# Design review: an antibody Fv against a gamma-butyrobetaine hydroxylase-like domain

The target was a gamma-butyrobetaine hydroxylase-like N-terminal domain-containing protein from Mesangiospermae.

Target sequence: MNQLQTALRRSIHTSPQQTTPRLTKISLHPPKTVEVEFADGSAFNLSAEFLRVHSPAVDSKIRSVGGEKVIYGRRHVGIMSAEPIGNYGLRVAFDDLHKTGIYTWDYFYHLGSNKFTLMRNYIRTLKKHGLSRDPQRRK

Starting Fv: VH: QVQLVQSGAEVKKPGASVKVSCKAFGYIFTDGMIHWVRQAPGQGLEWVGWIYPITGYANYAQKFQGRVTMTRDTSISTAYMELSRLRSDDTAVYYCARVPSERPYLGIWGQGTMVTVSS VL: DIQMTQSPSSVSASVGDRVTIACRASESISKYLNWYQQRPGKAPQLLIYAASNLQSGVPSRFSGSGSGTDFTLTINSLQPEDFATYYCQQFHWFPPTFGGGTKLEIK

Predicted complex (target, then binder):
Amino acid sequence: MNQLQTALRRSIHTSPQQTTPRLTKISLHPPKTVEVEFADGSAFNLSAEFLRVHSPAVDSKIRSVGGEKVIYGRRHVGIMSAEPIGNYGLRVAFDDLHKTGIYTWDYFYHLGSNKFTLMRNYIRTLKKHGLSRDPQRRK
Amino acid sequence: QVQLVQSGAEVKKPGASVKVSCKAFGYIFTDGMIHWVRQAPGQGLEWVGWIYPITGYANYAQKFQGRVTMTRDTSISTAYMELSRLRSDDTAVYYCARVPSERPYLGIWGQGTMVTVSS
Amino acid sequence: DIQMTQSPSSVSASVGDRVTIACRASESISKYLNWYQQRPGKAPQLLIYAASNLQSGVPSRFSGSGSGTDFTLTINSLQPEDFATYYCQQFHWFPPTFGGGTKLEIK
Repeated sequence: MNQLQTALRRSIHTSPQQTTPRLTKISLHPPKTVEVEFADGSAFNLSAEFLRVHSPAVDSKIRSVGGEKVIYGRRHVGIMSAEPIGNYGLRVAFDDLHKTGIYTWDYFYHLGSNKFTLMRNYIRTLKKHGLSRDPQRRK
Repeated sequence: QVQLVQSGAEVKKPGASVKVSCKAFGYIFTDGMIHWVRQAPGQGLEWVGWIYPITGYANYAQKFQGRVTMTRDTSISTAYMELSRLRSDDTAVYYCARVPSERPYLGIWGQGTMVTVSS
Repeated sequence: DIQMTQSPSSVSASVGDRVTIACRASESISKYLNWYQQRPGKAPQLLIYAASNLQSGVPSRFSGSGSGTDFTLTINSLQPEDFATYYCQQFHWFPPTFGGGTKLEIK
């Protein structure tokens, strides 16, 4: 009982805190990557696909599959433009015409810190629904 | 019409928890952010935190770290703020507000939820 | 955190008057300054974003100006519905922060 209550109090700390390191550098490498560095020495290279499939904005072309909205076919998506918003985030536009919301610096840190887990889970979700990262051939 | 509708007023004792809901109408709930702002009686506005409804990722003001949790249920277009270990100085109206994907402002506000903490 | 200082804290005015409310940031916030109106017992509503842009549906008697650290909200020819509390808010630095408010009262 006391161990569970202690764990519940500690689980309240699962959300990001103001302890996220300050962004120290951002480098845009269109069309394929964004590089970010933080005050704790962390550096992340984030691909256009990774950013696209974890976009904080809705995609009107996302189809529901099995009750889930799954983004697919984006392996070769490119970054069309990126615009800093205030001193807290970046708005990214992709060449599949998806206009994203604002990626905050702490969201970039979250994405970078969890990159392999997030991408593995995404690929697992695609496999579950018989979908692919590769775009379908139309021609 | 675009609106955010919040749950009703709550009266709580010190040490309890409260969970406020915020249901979205008339726009795509998963687009943008939901911010939470509170206002103690006769006082100004104080930012509590925000959530991306599409991902569930949330960020909290330092003052509320460890006591606040923000979640959502996209199937019913509803955001939640839970505040635990309530104190008398948590008595306030709690607002949810939408920040659209395009611009950094609180464009649509809920009507507010009065939370009163008294013994 | 960025401190936002509003002045005056309150002002009495009559219908038809012109009122100017000031907002100062503790550091430069560029033009990322928003103004909100809060009528008694109501939620705040966005009036002006990015220092000078009127939100859709806001009457043209409202205007905003400034950049950097010093900003103003001007209300020309006050109407009865304008008696409310006005808040500035910066959204340039994390976390977003609000001014203390300016209460506009009928004389």

All structures and effects on binding described here were computed, and none was measured in an experiment.

## CDR-H3 and CDR-L3

Round 1 made the mutation HC S101D (HC and LC denote the binder's heavy and light chains, each numbered sequentially). The serine lay in faint contact with target Ala57, Arg91 and Thr100 through Ile102. Under this mutation, predicted affinity dropped sharply, and the starting design remained the reference. The variant could not be placed reliably on the target, perhaps because such close surroundings left little room or water for a carboxylate.

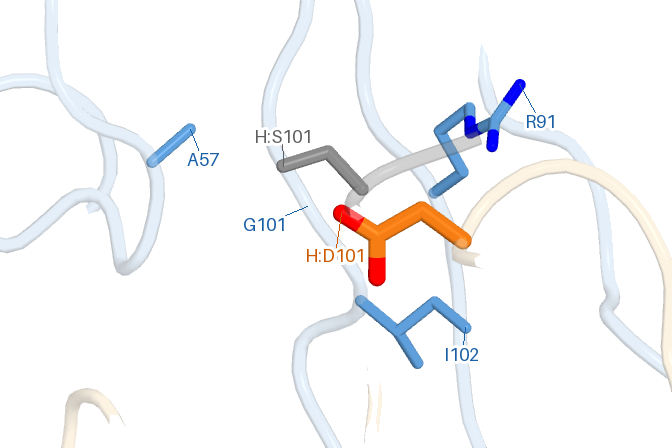
HC S101D near target Ala57, Arg91, Gly101 and Ile102, with the old side chain in gray, the new one in orange and target residues in blue. These views use one predicted model apiece and draw its polar contacts as dashes; the text follows the consensus of the predictions, so the two can differ.

Round 2, LC W93S, replaced a CDR-L3 tryptophan that rested against target Asn87. The model expected binding to rise greatly, and this variant became the reference. The serine only grazed Asn87, but HC Asp31 and Gly32 gained hydrogen bonds to the backbones of target Val58 and Pro56, respectively, and HC Ser101 settled against target Ala57. HC Tyr52 lost its bond to the target Thr104 backbone. Removing the indole may have let the heavy chain seat better.

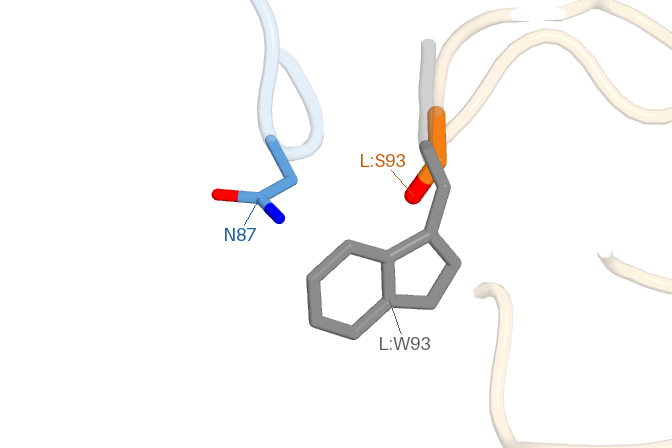
LC W93S beside target Asn87.

Round 3 tried LC H92S. The histidine lay against target Gly86 and Asn87 and shared a main-chain hydrogen bond with the latter. Relative to the reference, the modeled interaction was neither clearly stronger nor weaker, so histidine stayed. Serine kept the main-chain bond and traded the packing for a further hydrogen bond to Asn87, apparently an even exchange.

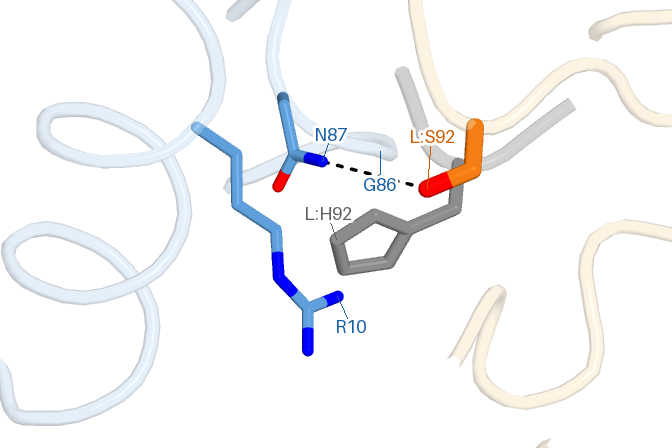
LC H92S with target Arg10, Gly86 and Asn87.

In round 4, LC S93R put a long, charged side chain in place of the serine that skimmed target Asn87. The predicted effect on binding was essentially null, and the reference stood. Arginine made only glancing contact with target Asn87 and Tyr88. Its flexibility probably let it keep out of the way where tryptophan could not.

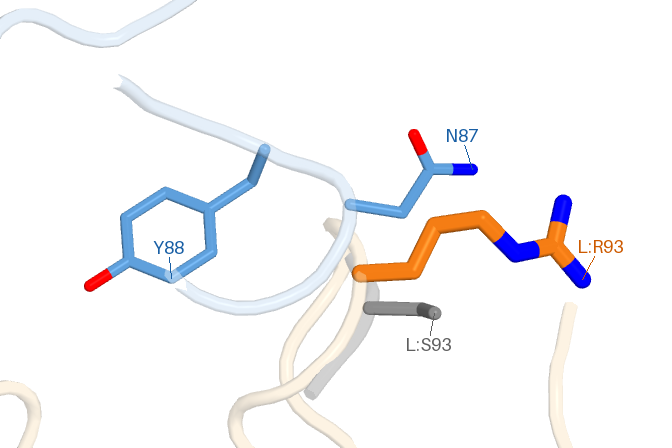
LC S93R near target Asn87 and Tyr88.

Round 5 applied HC S101D to the current reference, where the serine packed against target Ala57 and shared a backbone hydrogen bond with target Ile102. The computed consequence was greatly weakened binding, and the mutation was dropped. No dependable pose emerged, again suggesting a site too tight for a larger, charged residue.

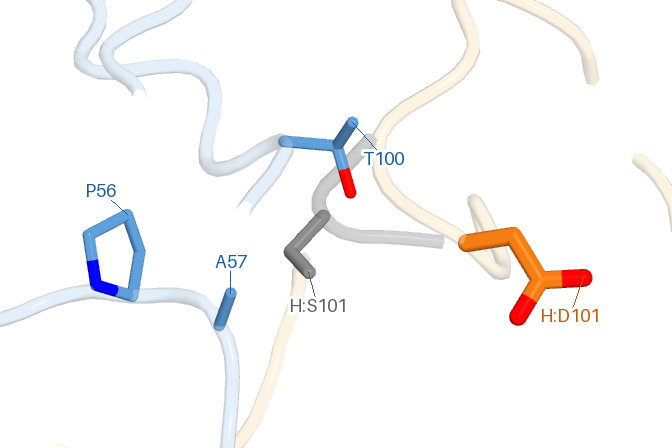
HC S101D laid onto the reference pose, with target Pro56, Ala57 and Thr100.

Round 6, LC H92N, returned to the histidine lying along target Gly86 and Asn87. Under this mutation, predicted affinity hardly moved, and the reference was kept. Asparagine gave up the packing but held the main-chain bond to Asn87. Together with round 3, this suggested that the backbone mattered more here than the side chain.

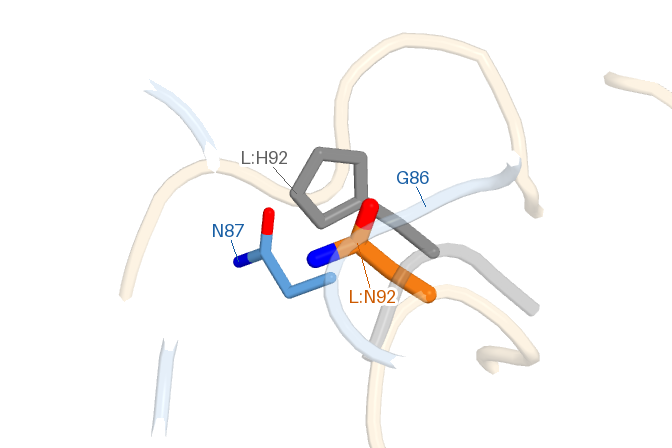
LC H92N beside target Gly86 and Asn87.

Round 7 introduced LC S93Y at the serine that lightly touched target Asn87. The model expected binding to fall, so serine was retained. Tyrosine packed against Asn87, and some hydrogen bonds formed elsewhere, but those from HC Asp31 and Gly32 to target Val58 and Pro56 disappeared. This partly reversed round 2, as though a ring here drew CDR-H1 away from the target.

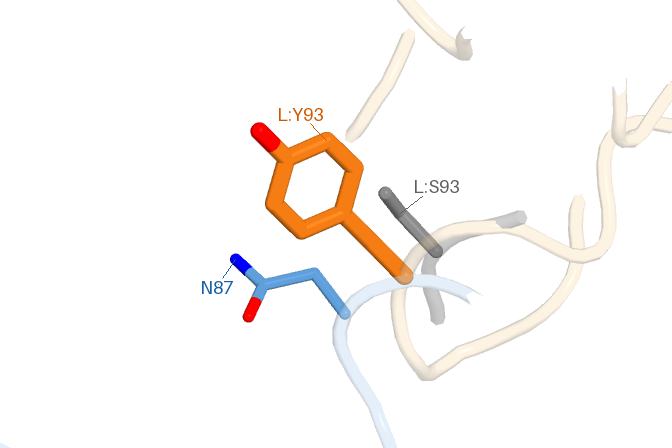
LC S93Y next to target Asn87.

## CDR-H2, CDR-H1 and CDR-L3

Round 8, HC Y57T, replaced a CDR-H2 tyrosine that leaned on target Asp106 and His110. The modeled interaction was about as strong as that of the reference, which stayed in place. Threonine scarcely reached His110. HC Tyr52 gained a hydrogen bond to target Thr104 while losing its packing against target Pro56 and its bond to the target Ile102 backbone. The ring at HC 57 seemed dispensable in this background.

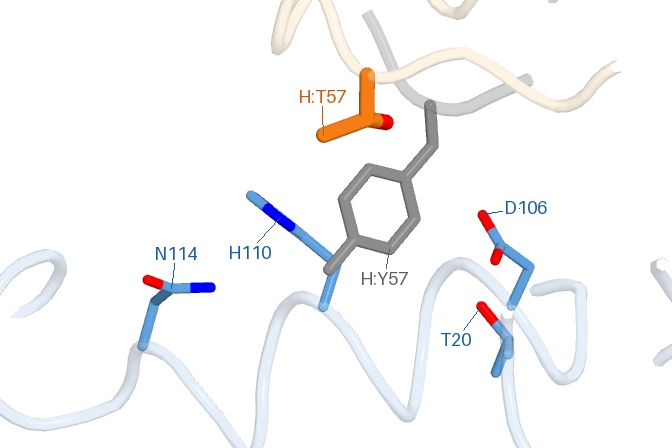
HC Y57T with target Thr20, Asp106, His110 and Asn114.

Round 9 made HC D31V in CDR-H1, where the aspartate touched target Val58 and hydrogen-bonded to its backbone. The predicted effect was unfavorable, and aspartate was kept. Valine packed against target Ala57 and Val58, but the hydrogen bond was gone, the pose shifted and HC Ile28 came off Val58. The added nonpolar contact apparently did not repay the loss of a polar anchor.

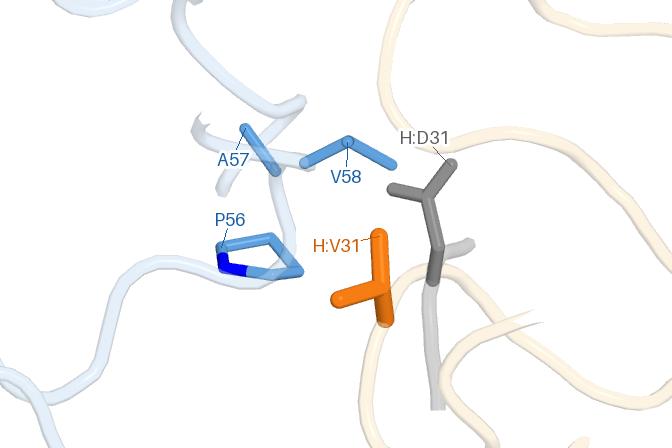
HC D31V beside target Pro56, Ala57 and Val58.

Round 10 tested LC S93F, again at the serine on the edge of target Asn87. The computed consequence was much weaker binding, leaving the reference unchanged. With no reliable pose, contacts could not explain why phenylalanine fared worse than tyrosine. Still, every aromatic tried here trailed serine while arginine did not, which pointed to rigid bulk as the likely problem.

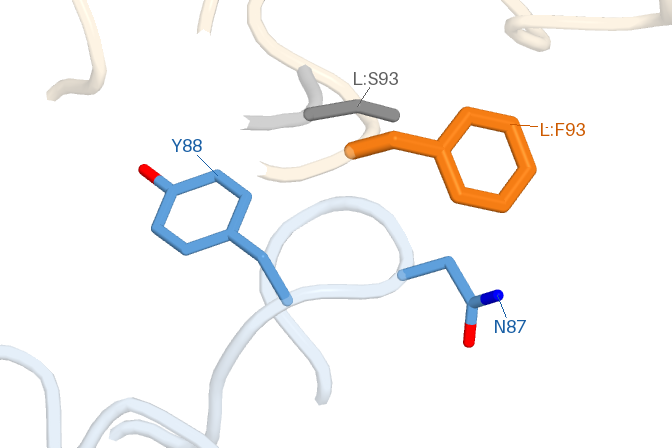
LC S93F near target Asn87 and Tyr88.

Round 11, HC I34M, altered a CDR-H1 isoleucine that had no persistent contact with the target. Under this mutation, predicted affinity stayed about level, and it was not carried forward. Methionine did not engage the target either, and presumably filled the same hydrophobic role within the antibody.

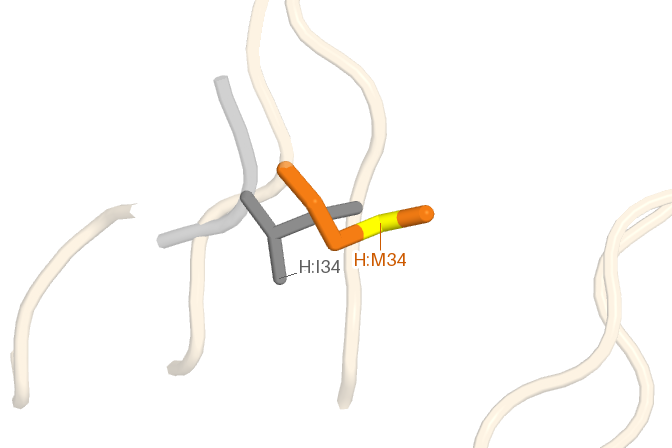
HC I34M, with no target residue close enough to be drawn.

## Around target Tyr88 and Pro56

Round 12 made HC V99E at a CDR-H3 valine that lacked any steady target contact. The model expected binding to rise, and the mutation joined LC W93S in the reference. Glutamate formed a hydrogen bond to target Tyr88, while HC W50's indole gained packing against that tyrosine and a hydrogen bond to target Asp106. LC Phe94 lost its packing against Tyr88. The longer, polar side chain likely helped by reaching a partner that valine could not use.

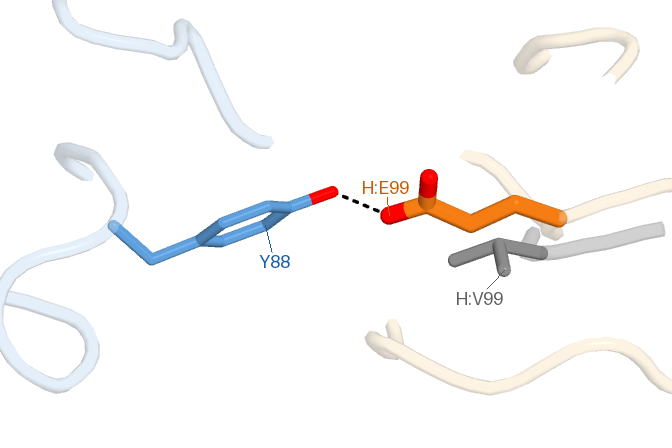
HC V99E beside target Tyr88.

Round 13, HC G32Y, changed the glycine whose main chain hydrogen-bonded to that of target Pro56. Relative to the reference, the predicted interaction became far weaker, and glycine stayed. The model found no convincing arrangement for the complex. With the backbones so close, there was probably no space for a ring, or the loop needed a conformation that favored glycine.

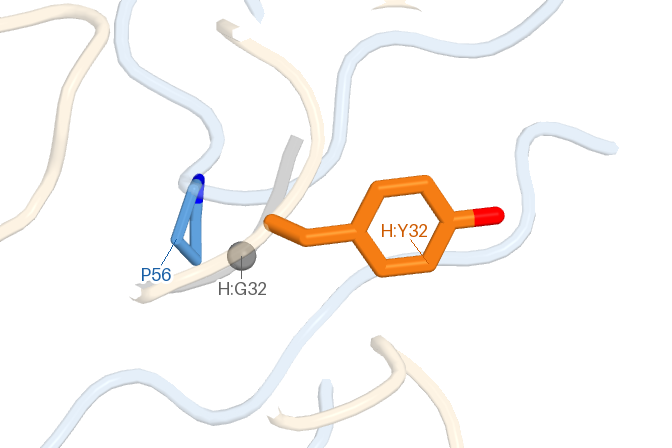
HC G32Y next to target Pro56.

Round 14 tried LC F94K, at a phenylalanine that by then only brushed target Asn87. The predicted effect was strongly favorable, and this variant became the reference. Lysine made only slight contact with target Asn87, Tyr88 and Asp106. Elsewhere, HC Thr55 gained packing against target His54 and a hydrogen bond to target Tyr107, and HC Tyr52 bonded to the target Ile102 backbone. A positive charge near Asp106 may have helped, but no salt bridge appeared, and lysine's own contacts did not explain so large a gain.

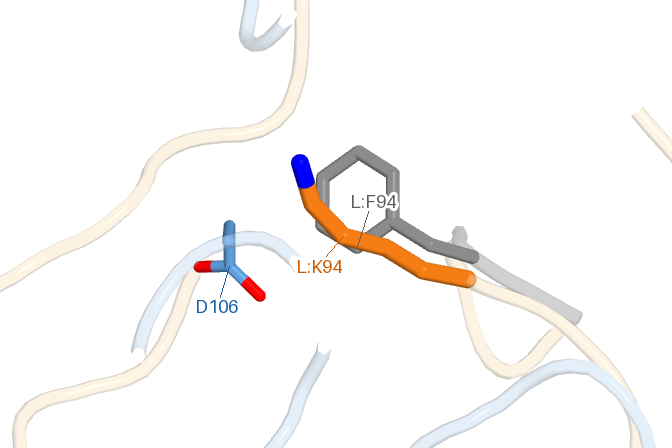
LC F94K near target Asp106.

## The heavy chain along target Thr100 to His110

Round 15 made HC Y52L. The tyrosine packed against target Pro56 and Tyr107 and hydrogen-bonded to target Thr104 and the backbones of Ile102 and Thr104. The computed consequence was severely weakened binding, so tyrosine was retained. Leucine kept only the Tyr107 contact, and HC Trp50 and Thr55 lost hydrogen bonds as well. A shorter, purely nonpolar side chain seemingly could not stand in for both ring and hydroxyl.

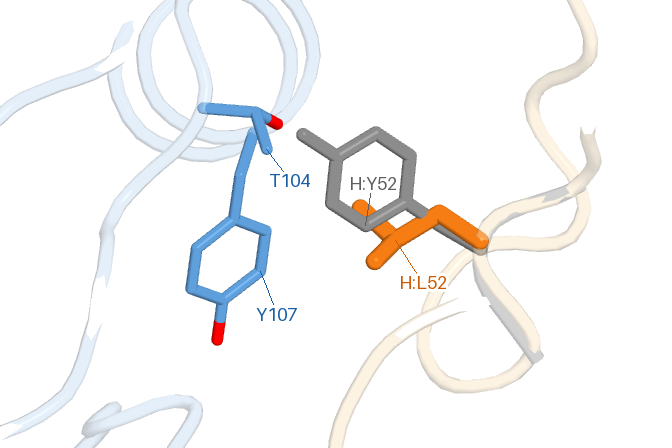
HC Y52L with target Thr104 and Tyr107, the old binder laid onto the new pose.

Round 16, HC Y57V, replaced a tyrosine that now lay against target Asp106, Tyr107 and His110 and hydrogen-bonded to the side chain and backbone of Asp106. Under this mutation, predicted affinity fell steeply, and the reference held. Valine made no lasting target contact. The salt bridge from HC Asp31 to target Lys99 and the bond from HC Gly32 to target Pro56 also vanished. Threonine may have been tolerated in round 8 because the tyrosine was doing less then, or because threonine is polar; residue and background both differed.

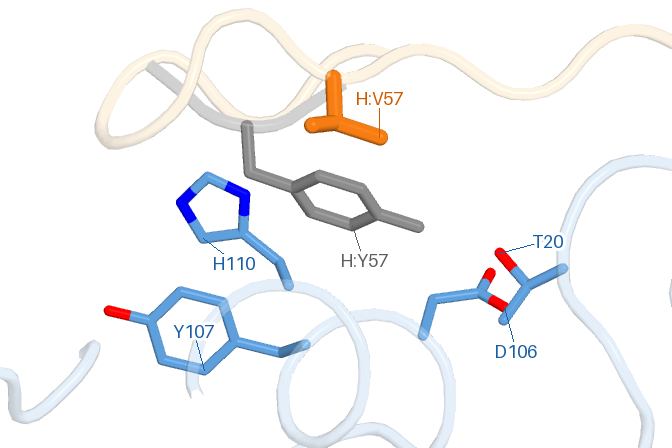
HC Y57V with target Thr20, Asp106, Tyr107 and His110.

Round 17 brought HC S101D to a serine that touched target Ala57, shared a main-chain bond with target Ile102 and now also bonded to the target Thr100 backbone. The model expected binding to fall a long way, and serine remained. As before, no trustworthy pose was found. Aspartate's side chain normally cannot donate a hydrogen bond, which may have compounded the cost of its size and charge.

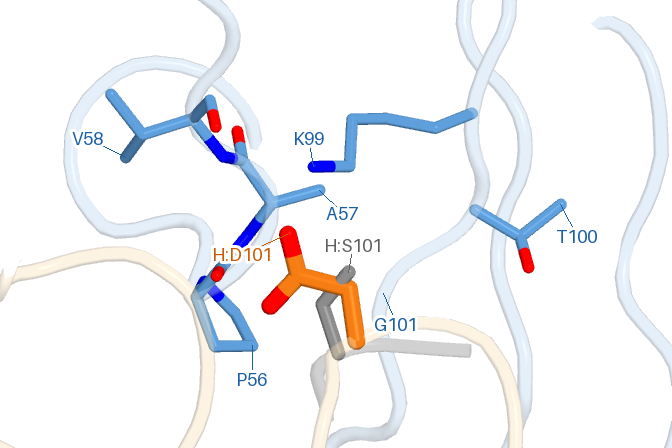
HC S101D laid onto the reference pose, with target Pro56 to Val58 and Lys99 to Gly101.

## The whole interface

The best design carried LC W93S, HC V99E and LC F94K. It was predicted to bind far better than the start, and its interface was modeled with confidence.

Final Fv: VH: QVQLVQSGAEVKKPGASVKVSCKAFGYIFTDGMIHWVRQAPGQGLEWVGWIYPITGYANYAQKFQGRVTMTRDTSISTAYMELSRLRSDDTAVYYCAREPSERPYLGIWGQGTMVTVSS VL: DIQMTQSPSSVSASVGDRVTIACRASESISKYLNWYQQRPGKAPQLLIYAASNLQSGVPSRFSGSGSGTDFTLTINSLQPEDFATYYCQQFHSKPPTFGGGTKLEIK

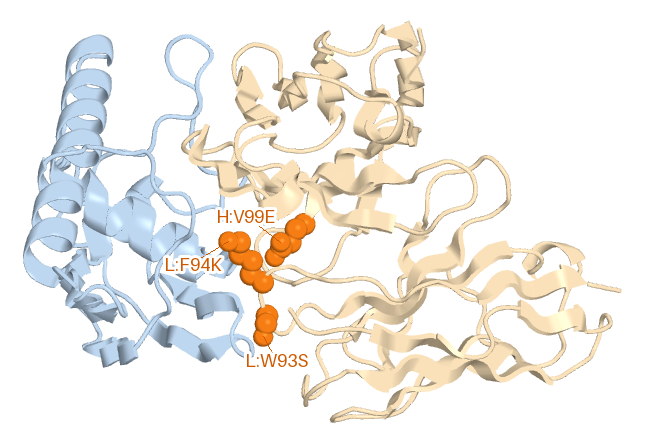
The final complex, with the target in pale blue, the binder in pale orange and side chains that differ from the start as orange spheres.

The predictions favored a heavy chain that combined aromatic packing with hydrogen bonds along target Ile102 to His110. That meant tyrosine at HC 52 and, in the final background, at HC 57, where leucine and valine, respectively, were costly. HC Trp50, Thr55 and Asn59 supported this patch but were never varied. Against target Pro56 to Val58, the models preferred small or polar residues able to approach the backbone: HC Asp31, Gly32 and Ser101. Target Tyr88 was better served by a hydrogen-bonding glutamate at HC 99 than by valine.

On the light chain, LC 92 held target Asn87 through its backbone and accepted histidine, serine or asparagine. LC 93 suited a small or flexible polar residue, and LC 94 favored lysine over phenylalanine, though this was tested only alongside HC Glu99. The predictions argued against valine at HC 31, tyrosine at HC 32, aromatic rings at LC 93 and, in every background tried, aspartate at HC 101.